The starting design was an antibody Fv modelled against a transcriptional regulator, with its heavy-chain loops across a basic helix and its light-chain loops against a neighbouring target loop.

Target sequence: MSKPTDEEIIQVLRDHGNCMTYVVTHWLRDNYKGIKTNYVLRRLKKLEVEGKVKRVKSSYAVQICWEVVQ

Starting design: VH: EVQLVQSGAEVKKPGASVKVSCKASGYDIDDHPIHWVRQAPGQGLEWIGGIDPLAGDKKYRQKFQGRVTMTADTSTSTVYMELSSLRSEDTAVYYCARFPLEFTPWSNTEDVYVWGQGTLVTVSS VL: DVQVTQSPSSLSASVGDRVTITCRSSQSLVLFDDINILSWYLHKPGKAPQLLIYEGSNRASGVPDRFSGSGSGTDFTLTISSLQPEDFATYYCMQILTYPFTFGQGTKVEIK

Computed backbone of the complex, before any changes:
């Protein structure tokens, strides 16, 4: 597969705790060497709409930190 | 090519409302927030607020809270800004724009920056 | 709120002059010790703002080499090495690190 699944993305957050989008992308590059942060961001935003992840509160408008919804 | 095309000029009386549209093309509007910026005559640029169309999340500058509403219609790829209880100091050119949401050392963010052409709103008695 | 203060508010210059505009932020705009979340725009009446510099020092595509951005943290500079007739405009710096997004008050560059 050239792209990670949504479940693999969620699993990064389970395994490594709260991660910024680019940190999630970094972990996924172990198995998906060409993966882009913009792709991962789009999938995380869709998972957020589905209620599976949420943003950690921050004063920053950029560099979103994500966590799994329990 | 990414473009943001805004609705035409508006003339309003004090106390009225105005709704400016910003139609996006060349990308899925769920992917990027749209922000609104204005410039009154003789004044600088001022950020009004922004909307993330996918989540419906909205942020407004405090001075506009209660008077501004931002909405998105993903089926027409259009974002709207409505400003109510208009005053003469609301006379301005209103711009919609995209700005980066993520920064990384290895990514170029230049392509995210896109501006609409501007919409003149005139409020006069 | 992050305040972003430009200096000067206006200046008069001739074609060929070197122009320096500064932008000071009330808080650091550095992300991860490396990325400055500050941009510079050129704005002319009747036109949308034109991106000149992003991330503090990166020149946008199509922007002439005479424009350069420098600085980091709280202090940033836009330099125009040899002013051209098309460069008479108002210049703004902008931060997008935190809400609310804020612009400098602008620097109007006028023909002497």
């Amino acid at each position: 597969m050239s792209k990670p699944t949504d479940e693999e993305i969620i699993q990064v957050l389970r395994d490594h705790g709260n991660c910024m989008t680019y940190v999630v992308t970094h972990w996924l590059r172990d198995n998906y060497k060409g993966i882009k942060t913009n792709y991962v961001l789009r999938r995380l935003k869709k998972l957020e709409v589905e209620g599976k992840v949420k943003r950690v509160k921050s004063s920053y408008a950029v560099q979103i930190c994500w966590e799994v919804v329990q | 090519e990414v473009q943001l095309v805004q609705s035409g000029a508006e003339v309003k009386k004090p106390g009225a409302s105005v709704k400016v549209s910003c139609k996006a093309s060349g990308y899925d509007i769920d992917d990027h927030p749209i922000h609104w910026v204005r410039q009154a005559p003789g004044q600088g640029l001022e950020w009004i607020g922004g909307i993330d169309p996918l989540a419906g999340d909205k942020k407004y500058r405090q001075k506009f809270q209660g008077r501004v509403t931002m909405t998105a219609d993903t089926s027409t790829s259009t974002v709207y800004m409505e400003l109510s209880s208009l005053r003469s100091e609301d006379t301005a050119v209103y711009y919609c724009a995209r700005f980066p949401l993520e920064f990384t050392p290895w990514s170029n963010t230049e392509d995210v920056y896109v501006w609409g052409q501007g919409t003149l709103v005139t409020v006069s008695s | 709120d992050v305040q972003v203060t430009q200096s000067p508010s206006s200046l008069s210059a001739s074609v060929g002059d070197r122009v320096t505009i500064t932008c000071r932020s009330s808080q650091s705009l550095v992300l991860f010790d490396d990325i400055n979340i500050l941009s510079w725009y050129l704005h002319k009446p009747g036109k949308a703002p034109q991106l000149l510099i992003y991330e503090g020092s990166n020149r946008a595509s199509g922007v002439p080499d005479r424009f350069s951005g420098s600085g980091s943290g709280t202090d940033f500079t836009l330099t125009i090495s040899s002013l051209q007739p098309e460069d008479f405009a108002t210049y703004y710096c902008m931060q997008i690190l935190t809400y609310p997004f804020t612009f400098g008050q602008g620097t109007k560059v006028e023909i002497k």

The structures and binding outcomes here are all predictions, with no affinity measurements behind them. Numbering is sequential along each chain rather than by an antibody scheme.

Heavy-chain D28 and D31 formed salt bridges with target R42, and heavy-chain D52 with target K45 and R55. CDR-H3 reached target T21, Y22 and the stretch from V62 to I64. The light chain covered target M20, Y22, Y60, A61 and Q63. Each variant was made from, and compared with, the best design so far, called the parent sequence.

## Light-chain Y99K

In CDR-L3, lysine replaced a tyrosine that rested against target A61. The mutation was predicted to weaken binding. No reliable pose emerged, but a charged side chain may be a poor substitute for a ring covering alanine's methyl group.

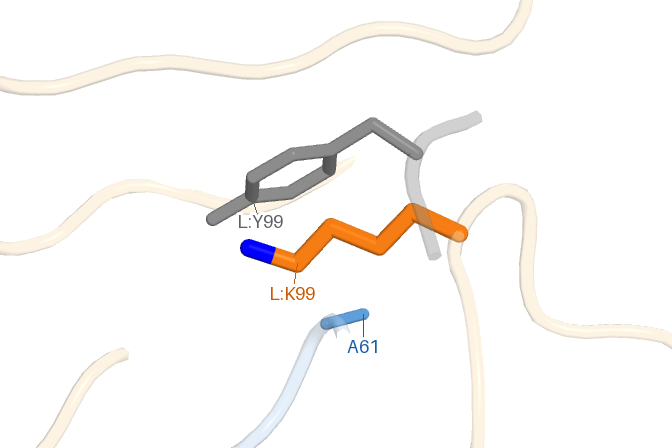
Light-chain Y99K beside target A61, with the old side chain gray, the new one orange and the target blue. The close-ups each come from a single predicted structure, whose polar contacts are dashed; only those that persist from model to model count as bonds in the text.

## Heavy-chain F103V

This CDR-H3 phenylalanine, changed to valine, had touched target V62 and made a backbone hydrogen bond to target Q63. Valine was expected to enhance affinity, and the variant became the parent sequence. The new residue lay against target V62 and paired with it backbone to backbone, while light-chain I96 also reached that residue. A compact hydrophobic side chain probably seated the loop better, although some other contacts were lost.

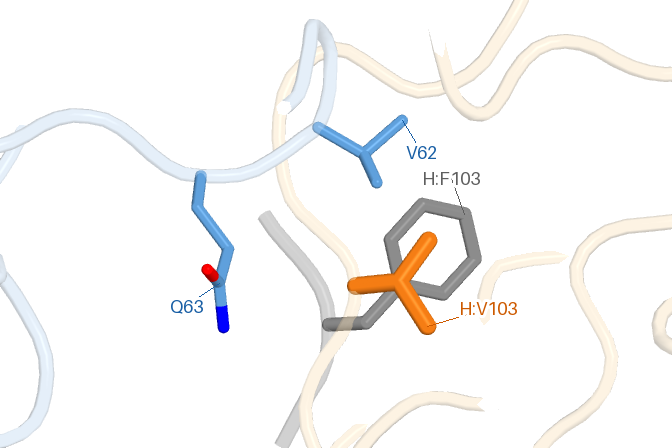
Heavy-chain F103V with target V62 and Q63.

## Heavy-chain D52F

Phenylalanine replaced the CDR-H2 aspartate that bridged to target K45 and R55. Binding was predicted to weaken sharply, and the complex could not be modelled with confidence. The ring likely added bulk where those basic residues needed a counter-charge.

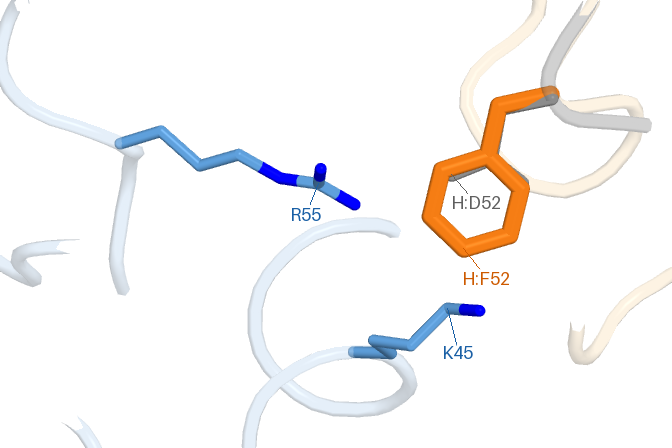
Heavy-chain D52F, overlaid on the parent's pose, with target K45 and R55.

## Heavy-chain D31Q, D52Q, L101V; light-chain F32T

The two aspartates had paired with target R42, K45 and R55, while the leucine touched target I64 and the phenylalanine target Y22. Together, the mutations were expected to reduce affinity greatly. The variant had no dependable pose. Removing two acids is a plausible cause, but the individual effects could not be separated.

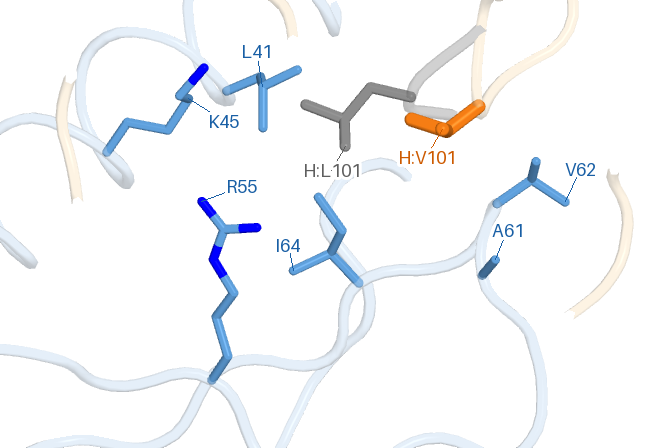
Heavy-chain L101V, overlaid on the parent's pose, near target L41, K45 and I64.

## Heavy-chain D52G, L54F, T104S; light-chain I37L

In the parent sequence, the aspartate bridged to target K45 and R55, the leucine met target K45 and V49, the threonine target Y22, and the isoleucine target V62. This combination was predicted to weaken binding severely. Its placement was uncertain; the missing acid may have mattered, though any of the mutations could have contributed.

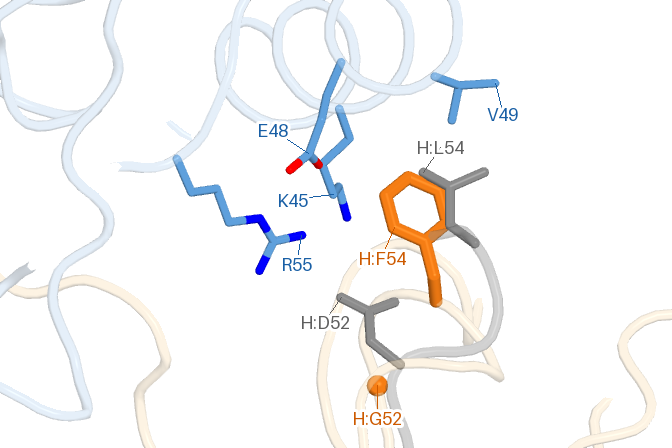
Heavy-chain L54F and D52G with target K45, E48, V49 and R55.

## Heavy-chain L54I

The CDR-H2 leucine lying against target K45 and V49 became isoleucine. Predicted affinity was essentially unchanged, and the parent sequence was kept. Isoleucine retained both contacts and added target K46, suggesting that either aliphatic shape suited this surface.

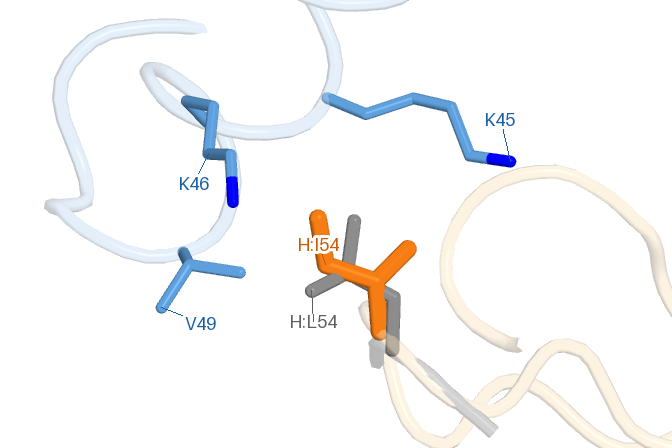
Heavy-chain L54I with target K45, K46 and V49.

## Heavy-chain E102F

Phenylalanine replaced a CDR-H3 glutamate that hydrogen-bonded to target T21 and lay against target L41 and I64. A large reduction in affinity was expected. No trustworthy pose was obtained, but the ring could not supply glutamate's side-chain hydrogen bonding and may have been too bulky.

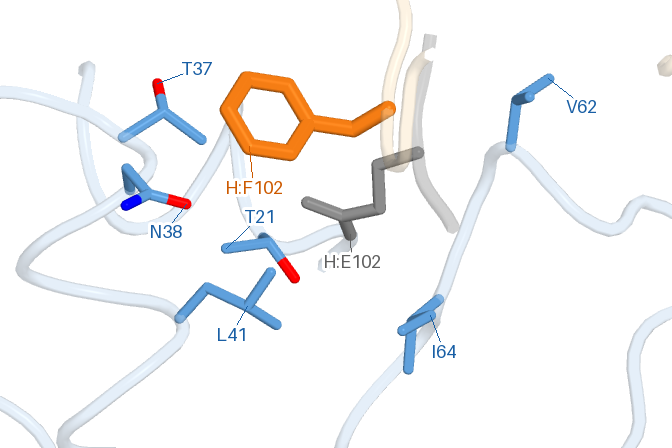
Heavy-chain E102F near target T21, L41 and I64.

## Heavy-chain L101E

A CDR-H3 leucine in contact with target I64 was changed to glutamate. This was predicted to strengthen binding and was carried into the parent sequence. Glutamate kept that contact, reached target L41 and formed a salt bridge with target K45. Its methylene groups apparently did the nonpolar work while its carboxylate met the lysine.

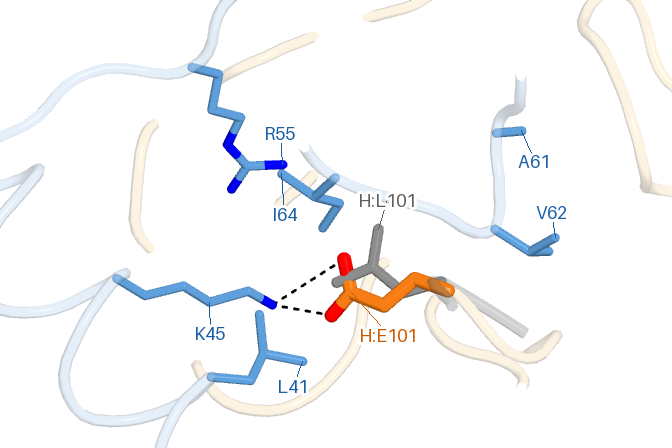
Heavy-chain L101E near target L41, K45 and I64.

## Heavy-chain E101F

That glutamate, touching target L41 and I64 and bridging to target K45, became phenylalanine. The mutation was expected to reduce affinity substantially. The ring contacted target K45 and I64, but nonpolar contact seemingly could not make up for the lost charge pair.

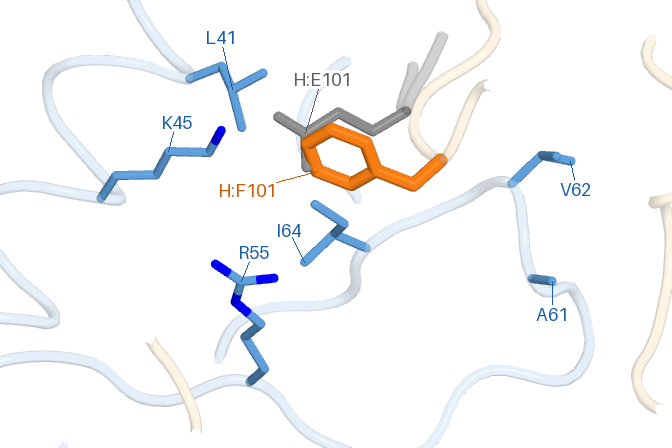
Heavy-chain E101F near target L41, K45 and I64.

## Heavy-chain L54Q

Glutamine took the place of the leucine beside target K45 and V49. Weaker binding was predicted. Glutamine held only the lysine contact, and the salt bridge from heavy-chain D28 to target R42 also disappeared. A polar amide probably suited the valine patch less well than leucine or isoleucine did.

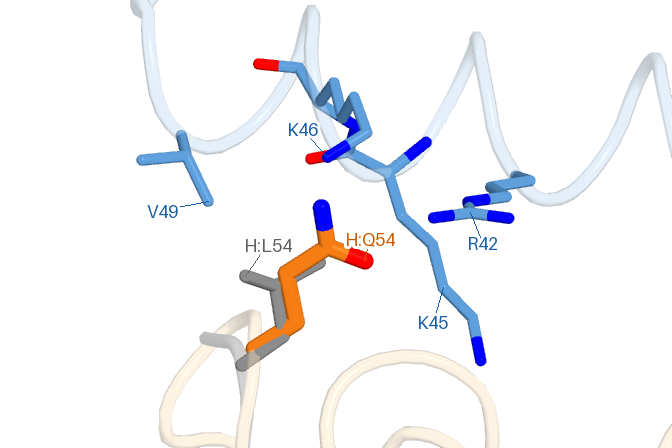
Heavy-chain L54Q with target R42, K45, K46 and V49.

## Heavy-chain V103D

Aspartate replaced the valine that met target V62 through both side chain and backbone. It was predicted to weaken binding drastically, leaving no convincing pose. Although the target was basic overall, a charge against this nonpolar spot was probably costly.

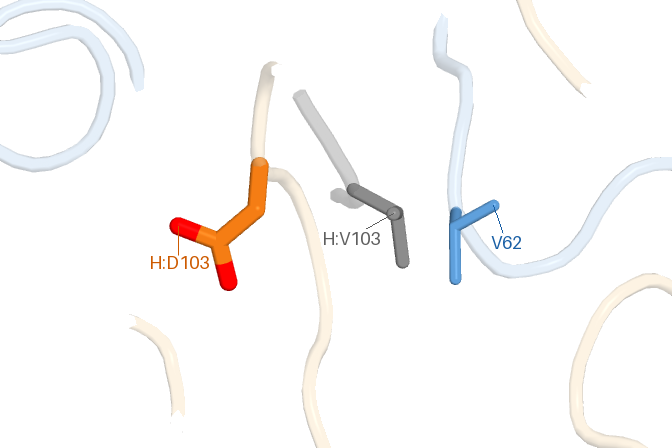
Heavy-chain V103D with target V62.

## Heavy-chain E101Y

The glutamate between target L41, I64 and K45 was changed to tyrosine. Affinity was expected to fall steeply. Tyrosine preserved both hydrophobic contacts and hydrogen-bonded to target K45. Taken with the leucine and phenylalanine results, this suggested that the negative charge itself mattered.

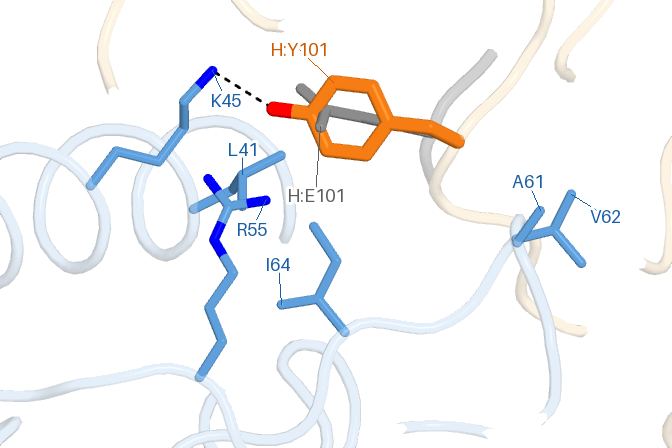
Heavy-chain E101Y near target L41, K45 and I64.

## Light-chain L97Y

Tyrosine replaced a CDR-L3 leucine that leaned on target Y60 and shared a backbone hydrogen bond with target A61. The mutation was expected to reduce affinity. The side-chain contact moved to target A61 and the backbone bond to target V62. As the pose shifted, heavy-chain D28 and D31 lost target R42 to heavy-chain D52. The larger ring may have pushed the interface out of register.

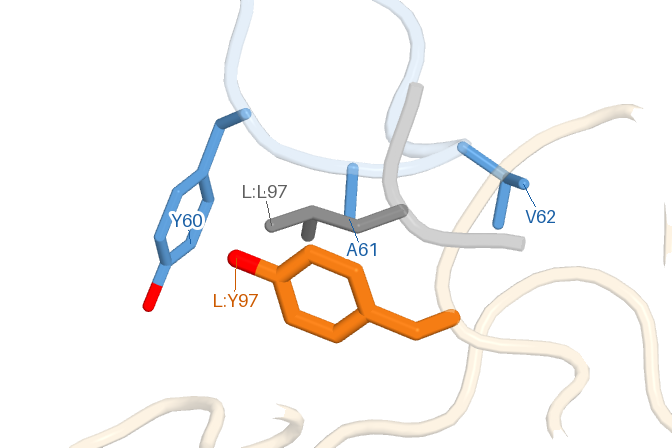
Light-chain L97Y with target Y60, A61 and V62.

## Light-chain F32S

In CDR-L1, the phenylalanine touching target Y22 became serine. Binding was predicted to stay about the same, and the mutation was not retained. Serine made no lasting contact, while light-chain L31 gained one with target V62. The aromatic contact therefore appeared dispensable.

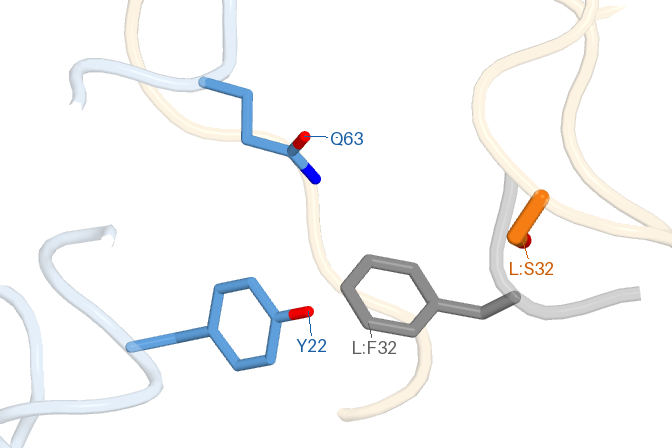
Light-chain F32S with target Y22 and Q63.

## Heavy-chain V103P

Proline replaced the valine that lay against target V62 and paired with its backbone. Much weaker binding was predicted. Both contacts gave way to a backbone hydrogen bond with target Q63, and the pose shifted, rearranging the salt bridges. Proline's constrained ring and missing amide hydrogen likely disrupted the backbone pairing.

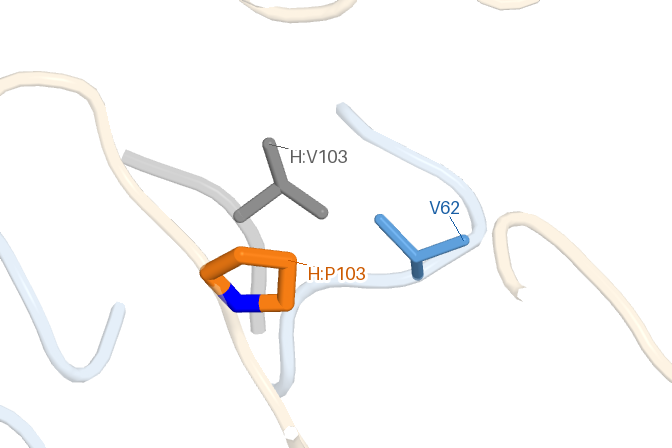
Heavy-chain V103P with target V62.

## Heavy-chain D31Q, V103F; light-chain L31F, L97Y

The heavy-chain aspartate had bridged to target R42, and the valine had paired with target V62. Both light-chain leucines touched target Y60, the first also reaching target Q63 and the second target A61. The set was expected to reduce affinity greatly.

Heavy-chain Q31 had only a backbone hydrogen bond to target R42. Light-chain F31 added target Y22, but heavy-chain F103 and light-chain Y97 merely grazed the target. Both of the latter residues had been less favorable in single comparisons and plausibly contributed.

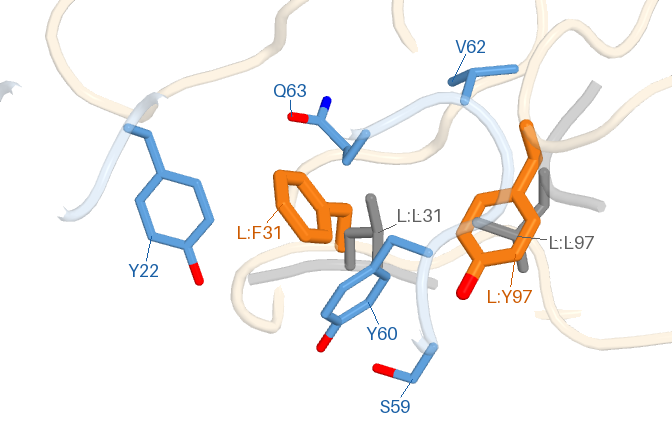
Light-chain L31F and L97Y near target Y22, Y60, V62 and Q63.

## Heavy-chain A55T, V103I, W106N; light-chain T98V

Beforehand, the alanine only brushed target E48, the valine paired with target V62, the tryptophan touched target Y22, and the light-chain threonine touched target Y60. The combination was predicted to strengthen binding and became the parent sequence.

Heavy-chain T55 reached target K45 and V49, while heavy-chain I103 and light-chain V98 preserved their predecessors' contacts. Heavy-chain N106 had no stable partner, and heavy-chain D52 lost its bridge to target R55. Fuller packing may have outweighed the losses, but no single mutation could be credited.

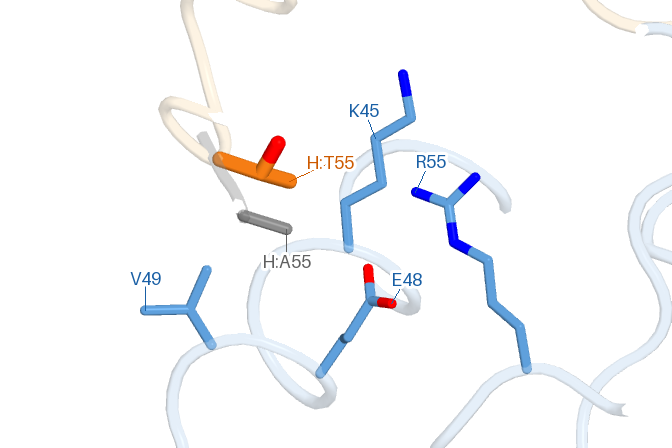
Heavy-chain A55T with target K45, E48, V49 and R55.

## Heavy-chain D52G

Glycine replaced the aspartate, which now bridged only to target K45. This mutation alone was expected to reduce affinity sharply. Glycine made no persistent contact, heavy-chain T55 came away from target K45 and V49, and heavy-chain D28 lost target R42. The aspartate thus seemed to anchor its neighbourhood as well as supply a charge.

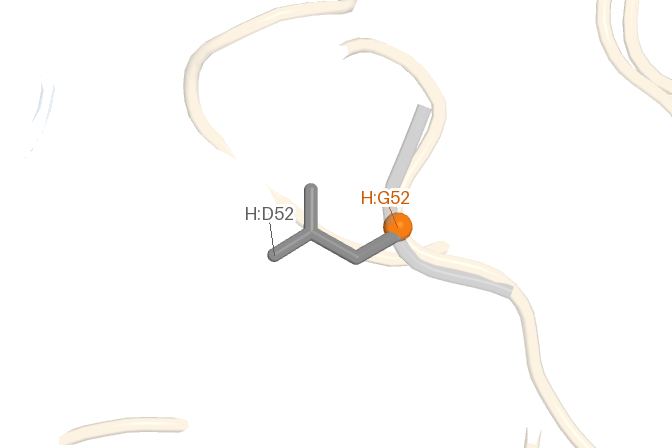
Heavy-chain D52G, with the parent overlaid on the new pose and no target residue close enough to draw.

## The resulting design

The best design overall carried heavy-chain A55T, L101E, F103I and W106N and light-chain T98V relative to the start, and was predicted to bind far more strongly, with a confidently modelled interface.

Final design: VH: EVQLVQSGAEVKKPGASVKVSCKASGYDIDDHPIHWVRQAPGQGLEWIGGIDPLTGDKKYRQKFQGRVTMTADTSTSTVYMELSSLRSEDTAVYYCARFPEEITPNSNTEDVYVWGQGTLVTVSS VL: DVQVTQSPSSLSASVGDRVTITCRSSQSLVLFDDINILSWYLHKPGKAPQLLIYEGSNRASGVPDRFSGSGSGTDFTLTISSLQPEDFATYYCMQILVYPFTFGQGTKVEIK

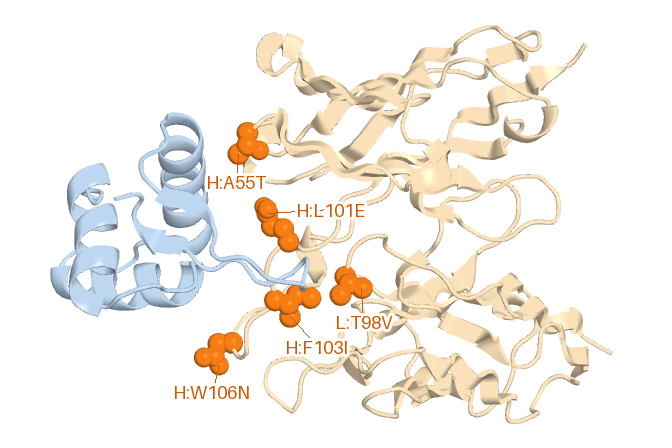
The final complex, with the target pale blue, the binder pale orange and side chains that differ from the start as orange spheres.

The predictions favored acids facing the target's basic helix, above all at heavy-chain 52 and 101, which converged on target K45. Heavy-chain D28 and D31 paired with target R42, though neither was mutated alone. Glutamate was also strongly preferred over phenylalanine at heavy-chain 102, where it hydrogen-bonded to target T21.

Elsewhere, they favored moderate aliphatic side chains: leucine or isoleucine at heavy-chain 54 against the helix, valine or probably isoleucine at heavy-chain 103 against target V62, and leucine at light-chain 97 against target Y60. The last two positions also paired with the target loop's backbone. Tyrosine was preferred over lysine at light-chain 99, whereas the rings at light-chain 32 and, less certainly, heavy-chain 106 appeared optional.

The predictions argued against removing the acids around target K45, placing aromatics at heavy-chain 52 or 101 to 103 or light-chain 97, making heavy-chain 54 polar, and putting aspartate or proline at heavy-chain 103.